The target is a DinB-like domain-containing protein from Balneolaceae: MELLQQFEENTGQLADLIGSFSEGDFFIKPSEEEWSAAEVLEHLYRSEFGVARLFLGESTRIERRPDTLVQKMEDSLLNFSKKTKAPEVIQPTKNQQNKNELLTSFKSNREKIAQAYSENEPTELCLMYKHPVYGSLTRFEWLSFCILHTKRHIHQLKEIRRKIS

The starting design is an 81-residue minibinder: MTLKEVLKIAKKLAKKHGYKNFEKYLKEFGLTDENATGSLYKYNDDEGDYVSADIYDKDNELVLQFRFFADKSISFSFSDR

Predicted complex (target, then binder):
């Protein structure tokens, strides 16, 4: 319950920050090697796209503490000296979503994640797929990842806004 | 891209990375060249270095995502539909 409250507050913080970008500014890249706010939000959405389905899927009890990997994720994700590159598009065929469409998709997916989390055992290990960096995570660790990953990108969004203003 | 074009590339990548069931998921979701399209993106981000094959339905909603990582692992995500 406390982690779900953090997740909801985290969603609100992101939504408020995205809302502070004008439609035009939302798509401005500070440089060719840096992300636009649109690219950051799309990255967050794609990282969380399957998490609700994962929480509804097969899980198993584990022997380790169900939150063991949270500190490792926090140490990695909240290290802001590490930089990421903008994505390289190989074969673009999708339509570009506007700010409100993309934010609505992200929030709708977050609502599904919260519901699936609340209906299932948070301490069990999700079996359907692994996190690409951190491996097999419990539902608690997955939700913690979503919160921490968004905190990292909130920092990035504030930097983007500063640079383009 | 057509679904067929995306799958041709994904099948080559999956072979290198041991993927065995991606066609099963397409069947489960009823996805065909007539009702689906796809995109390919290369990422180097905080989730790693990977190629993402994204499959969209007729309403342009993302329904399947296959990610093929440089360390030869494969990740799948799919909708709750």

The site includes a helical stretch of the target carrying His43, Arg46, Phe49 and Arg53, another carrying His149 and His153, and loops around Pro87 and Pro132. The binder meets it with strands and loops. All structures and binding effects here are computed, not measured. Each trial edits the best binder so far, called the parent sequence.

Trial 1 changes Phe78 to Glu, in strand 4, and the model reports essentially unaltered binding. Phe78 rests against target Arg53 and Met128. Glu gives up Met128 but forms a salt bridge with Arg53, while binder Asp80 loses its bridge to target Lys112. Gains and losses may cancel, and the edit is not kept.

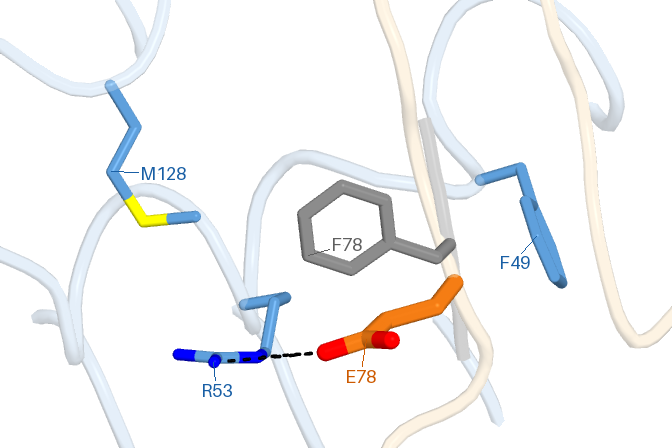
Phe78 to Glu near target Phe49, Arg53 and Met128, with the old side chain gray, the new one orange and target residues blue. These views use one predicted model apiece and draw its polar contacts as dashes; the discussion ignores those that don't recur across predictions.

Trial 2 changes loop residue Glu47 to Phe, and the predicted complex strengthens. Glu47 touches target His43 and hydrogen-bonds to Ser47. Phe sacrifices the hydrogen bond but still touches both, and also reaches target His131, Pro132, Val133, Phe145 and His149. This pocket of rings and nonpolar groups probably suits a phenyl ring better than a carboxylate. Phe47 joins the parent sequence.

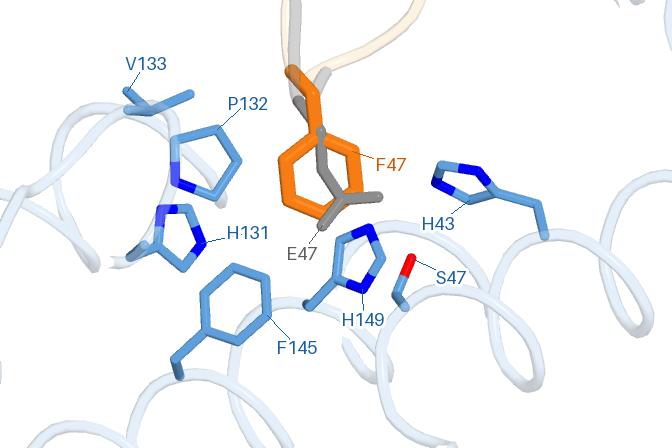
Glu47 to Phe among target His43, Ser47, His131, Pro132, Val133, Phe145 and His149.

With Tyr56 to Ile, Phe69 to Met and Arg81 to Tyr in trial 3, predicted affinity falls sharply. In the parent sequence, Tyr56 hydrogen-bonds to target Arg46 and lies against Lys94, Phe69 covers target Pro132, and Arg81 only grazes target Arg53. The variant has no reliable placement on the target. Losing the two original rings may matter, but no single edit can be blamed, and all are dropped.

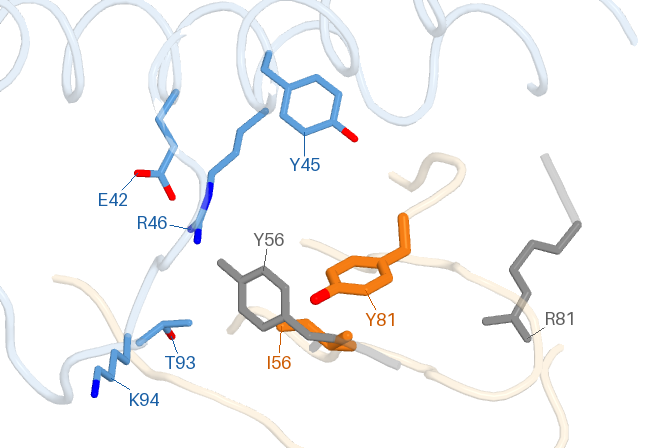
Tyr56 to Ile and Arg81 to Tyr, with target Glu42, Tyr45, Arg46, Thr93 and Lys94.

In trial 4, Tyr43 to Asn makes the binder bind far worse in the model. This strand 1 tyrosine leans on target Pro87, and with Asn no convincing complex emerges. Aromatic rings pack well against proline, and a short polar amide probably cannot replace that surface. Tyr43 stays.

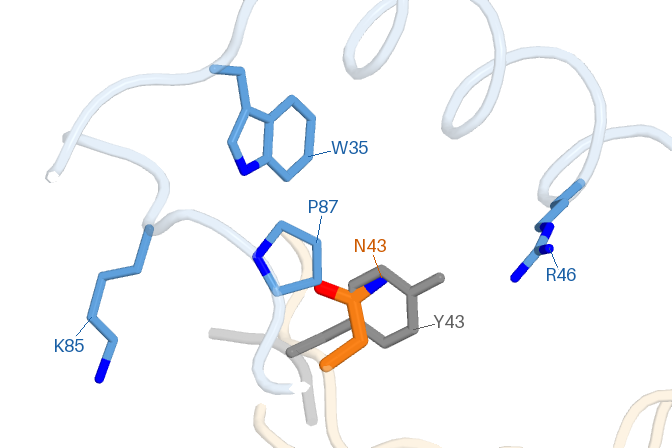
Tyr43 to Asn near target Trp35, Arg46, Lys85 and Pro87.

For trial 5, Tyr43 to Glu, Phe47 to His and Leu64 to Phe, the model gives greatly impaired binding. Leu64 hardly reaches target Phe49, but the other edits disturb both the Pro87 contact and the pocket around target Phe145. The binder's placement becomes uncertain, and the set is discarded.

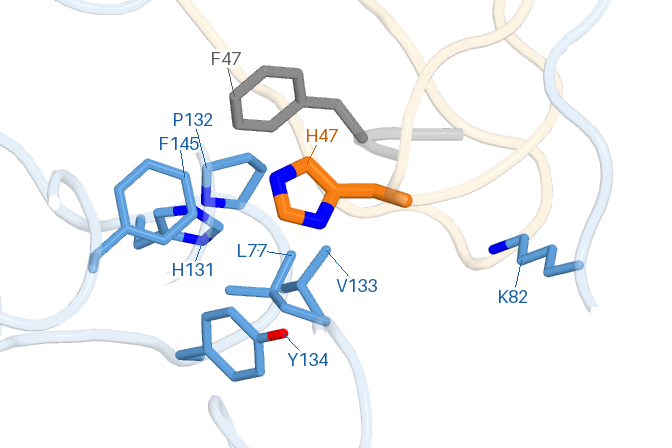
Phe47 to His with target Leu77, Lys82, His131, Pro132, Val133, Tyr134 and Phe145.

Trial 6 makes Phe47 to His alone, and the modelled complex weakens drastically. Again there is no dependable arrangement, so this edit could by itself account for trial 5. The smaller, more polar ring may suit the pocket poorly. Polarity cannot be the whole explanation, however, since the original Glu did dock. Phe47 remains.

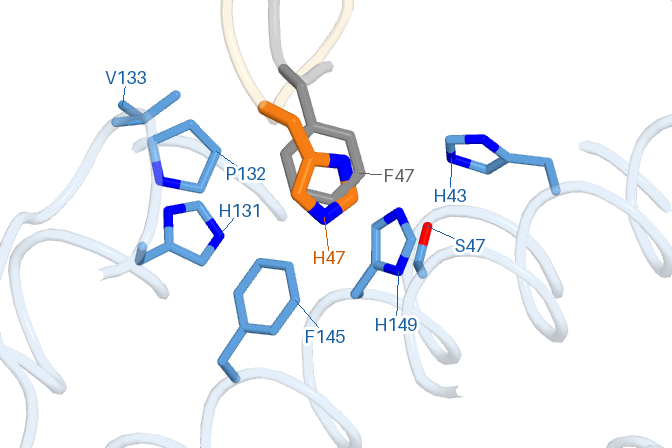
Phe47 to His among target His43, Ser47, His131, Pro132, Val133, Phe145 and His149.

With Gln65 to Met in trial 7, predicted affinity rises. Gln65, in strand 3, touches target Phe49, whereas Met lies against both Phe49 and Arg46. A flexible nonpolar chain plausibly fits between an aromatic ring and an arginine's hydrocarbon stem. Binder Ser52 also gains a hydrogen bond to that arginine, although Leu40 loses its backbone pairing with target Ile90. Met65 is carried forward.

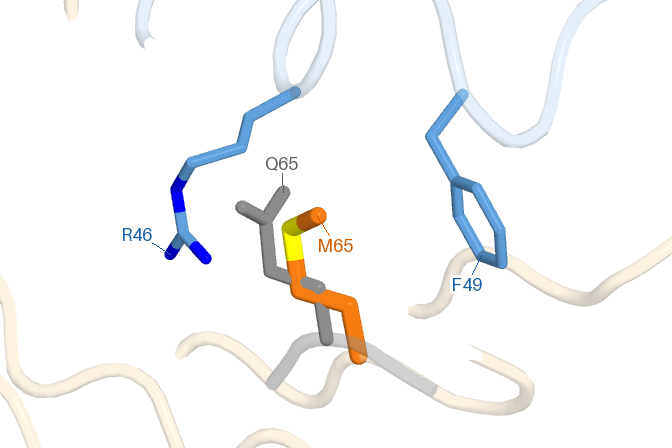
Gln65 to Met beside target Arg46 and Phe49.

Trial 8 changes Asp45 to Glu, and the binder is expected to bind much worse. Asp45 sits in a loop against target Trp35 and His43, and the Glu variant cannot be placed with confidence. The charge is unchanged, so the extra methylene may upset a close fit or the loop's shape. The edit is rejected.

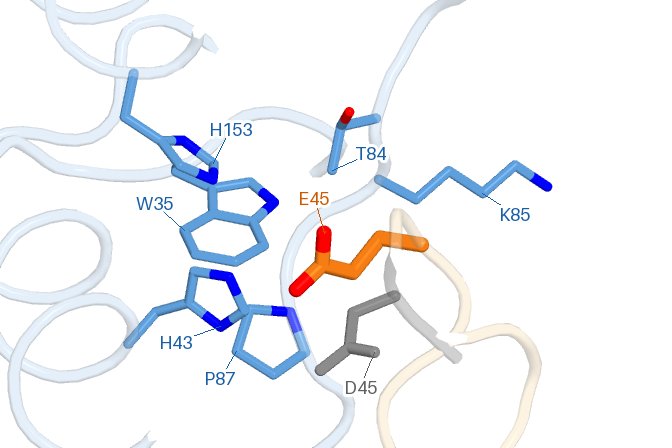
Asp45 to Glu near target Trp35, His43, Thr84, Lys85, Pro87 and His153.

For Asp46 to Phe in trial 9, the model returns impaired binding. Asp46 hydrogen-bonds to target His43, His149 and His153. Phe cannot do so, and instead settles against target Ser76, Leu77, Val133 and Tyr134, while binder Phe47 loses touch with target His149. The new packing apparently does not repay the lost polar network, so Asp46 stays.

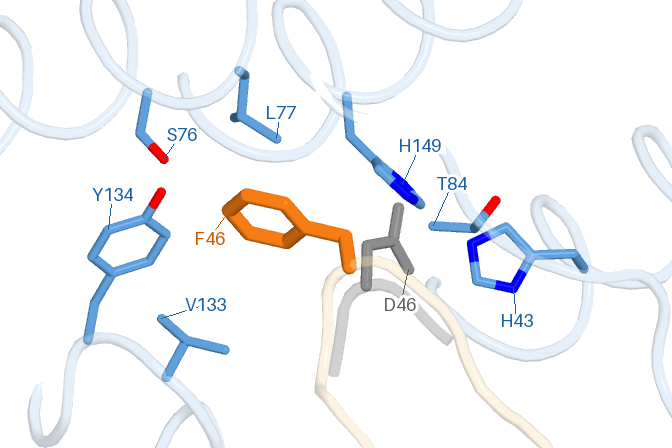
Asp46 to Phe with target His43, Ser76, Leu77, Thr84, Val133, Tyr134 and His149.

After Tyr41 to Ala in trial 10, the predicted complex holds about as before. This strand 1 ring rests on target Pro92, while Ala only brushes target Glu88, Val89 and Ile90. The ring seems dispensable, a reminder that a visible contact need not contribute much. The parent sequence is unchanged.

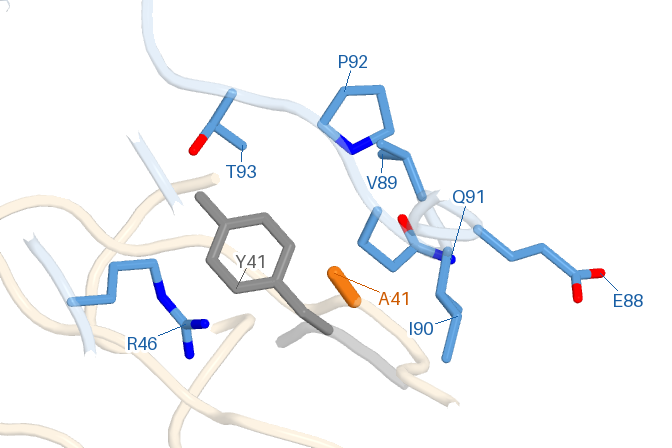
Tyr41 to Ala beside target Arg46 and the loop from Glu88 to Thr93.

With Tyr43 to His, Asn44 to Asp and Val63 to Ile in trial 11, computed affinity falls. Tyr43 now packs against and hydrogen-bonds to target Arg46, but His makes no lasting contact, and binder Ser52 also lets go of that arginine. Positions 44 and 63 contribute little contact before or after. Position 43 is the likeliest cause, though it is not isolated here. None of the edits is kept.

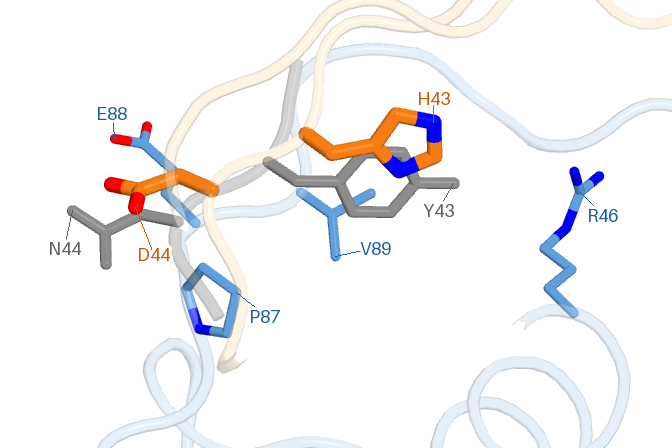
Asn44 to Asp and Tyr43 to His near target Arg46, Pro87, Glu88 and Val89.

In trial 12, Asp54 to Ala, Leu64 to Tyr and Phe76 to Met together make predicted binding worse. Ala removes the strand 2 salt bridge to target Arg46, and binder Tyr43 stops packing on that arginine. Positions 64 and 76 still only skim target Phe49 and Tyr129, respectively. The lost charge pair is a plausible but unproven cause, and the set is dropped.

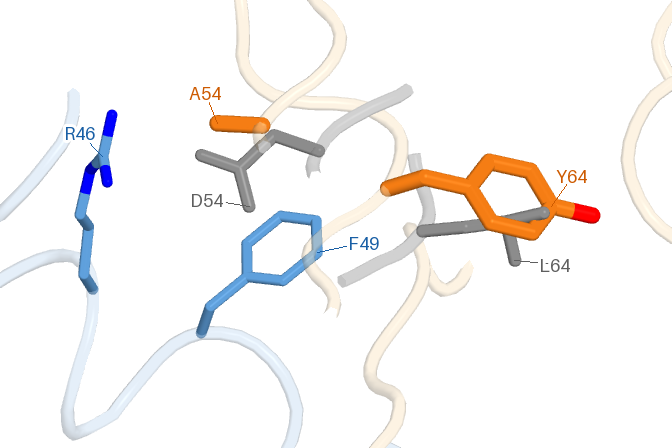
Asp54 to Ala and Leu64 to Tyr with target Arg46 and Phe49.

For trial 13, Ser39 to Thr, Tyr41 to Phe and Phe47 to Lys, modelled binding is severely impaired. No trustworthy complex results. Ser39 scarcely meets target Thr93, and position 41 has already tolerated Ala, so suspicion falls on Lys47, which offers a positive charge to a pocket lined with rings. The parent sequence stands.

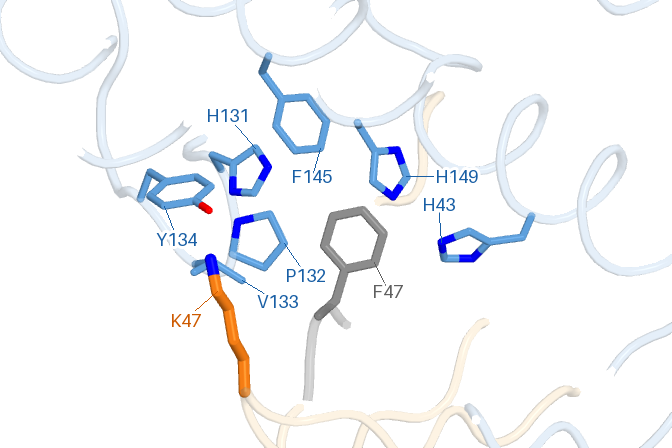
Phe47 to Lys, overlaid on the parent's pose, with target His43, His131, Pro132, Val133, Tyr134, Phe145 and His149.

Following Asp80 to Glu in trial 14, the complex is predicted to be about as strong as before. This loop residue's salt bridge moves from target Lys112 to Arg53, apparently an even trade between basic partners. The edit is not adopted.

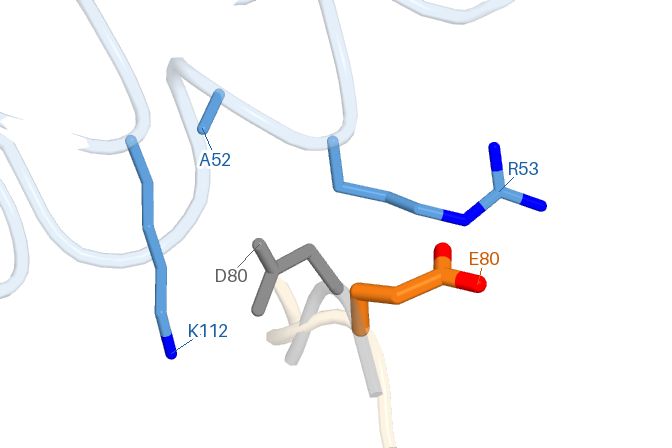
Asp80 to Glu near target Ala52, Arg53 and Lys112.

With Ser39 to Ala, Asp46 to Ser and Phe47 to Tyr in trial 15, predicted affinity drops steeply. Ala39 gains packing on target Thr93, but Ser46 makes none of the aspartate's hydrogen bonds to the histidines. Tyr47 keeps target His131, Pro132 and Phe145 while losing His43, Ser47 and His149. The loop seems to slip off the histidine cluster, though the edits' separate shares are unknown. All are discarded.

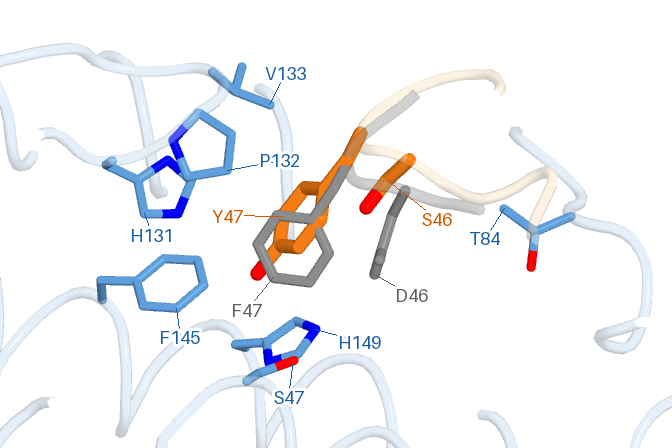
Phe47 to Tyr and Asp46 to Ser with target Ser47, Thr84, His131, Pro132, Val133, Phe145 and His149.

In trial 16, Leu62 to Tyr, Ser77 to Met and Phe78 to Leu together make the binder bind far better in the model. Leu62 and Ser77 both touch target Phe49. Tyr62 extends this to target Tyr45 and Arg46 and hydrogen-bonds to Glu42, while Met77 spreads along target Ser47 to Gly50 and reaches Tyr129. Position 78 trades target Met128 for Arg53. Nearby, binder Glu61 gains hydrogen bonds to target Tyr45 and Ser105. Fuller coverage of the helix probably explains the gain, but the credit belongs to the set, which is kept.

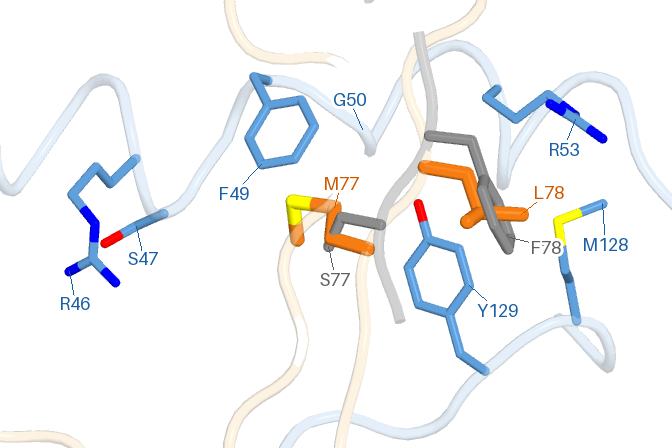
Ser77 to Met and Phe78 to Leu with target Arg46, Ser47, Phe49, Gly50, Arg53, Met128 and Tyr129.

The best design overall carries Phe47, Tyr62, Met65, Met77 and Leu78. It has a confidently modelled interface and is predicted to bind far better than the start: MTLKEVLKIAKKLAKKHGYKNFEKYLKEFGLTDENATGSLYKYNDDFGDYVSADIYDKDNEYVLMFRFFADKSISFMLSDR

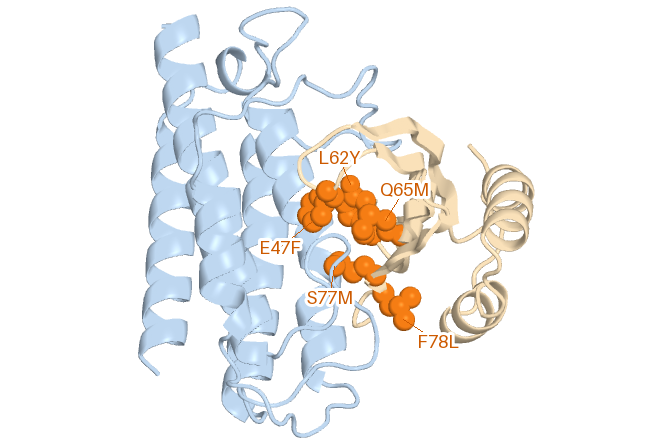
The final complex, with the target pale blue, the binder pale orange and the changed side chains as orange spheres.

For this target, the predictions favor a binder loop with Asp45 against target Trp35, Asp46 hydrogen-bonding to the histidine cluster, and Phe47 filling the pocket by target Pro132 and Phe145. Around target Arg46 and Phe49, they favor Tyr43, a flexible nonpolar Met65 and probably an acidic Asp54, along with Tyr62, Met77 and Leu78 as a group. Position 41 can shed its ring, and position 80 accepts either acid. The predictions argue against lengthening Asp45, removing the carboxylate at 46, putting Asn at 43 or His at 47. Less certainly, because they were tested only alongside other edits, they also disfavor Glu or His at 43 and Lys or Tyr at 47.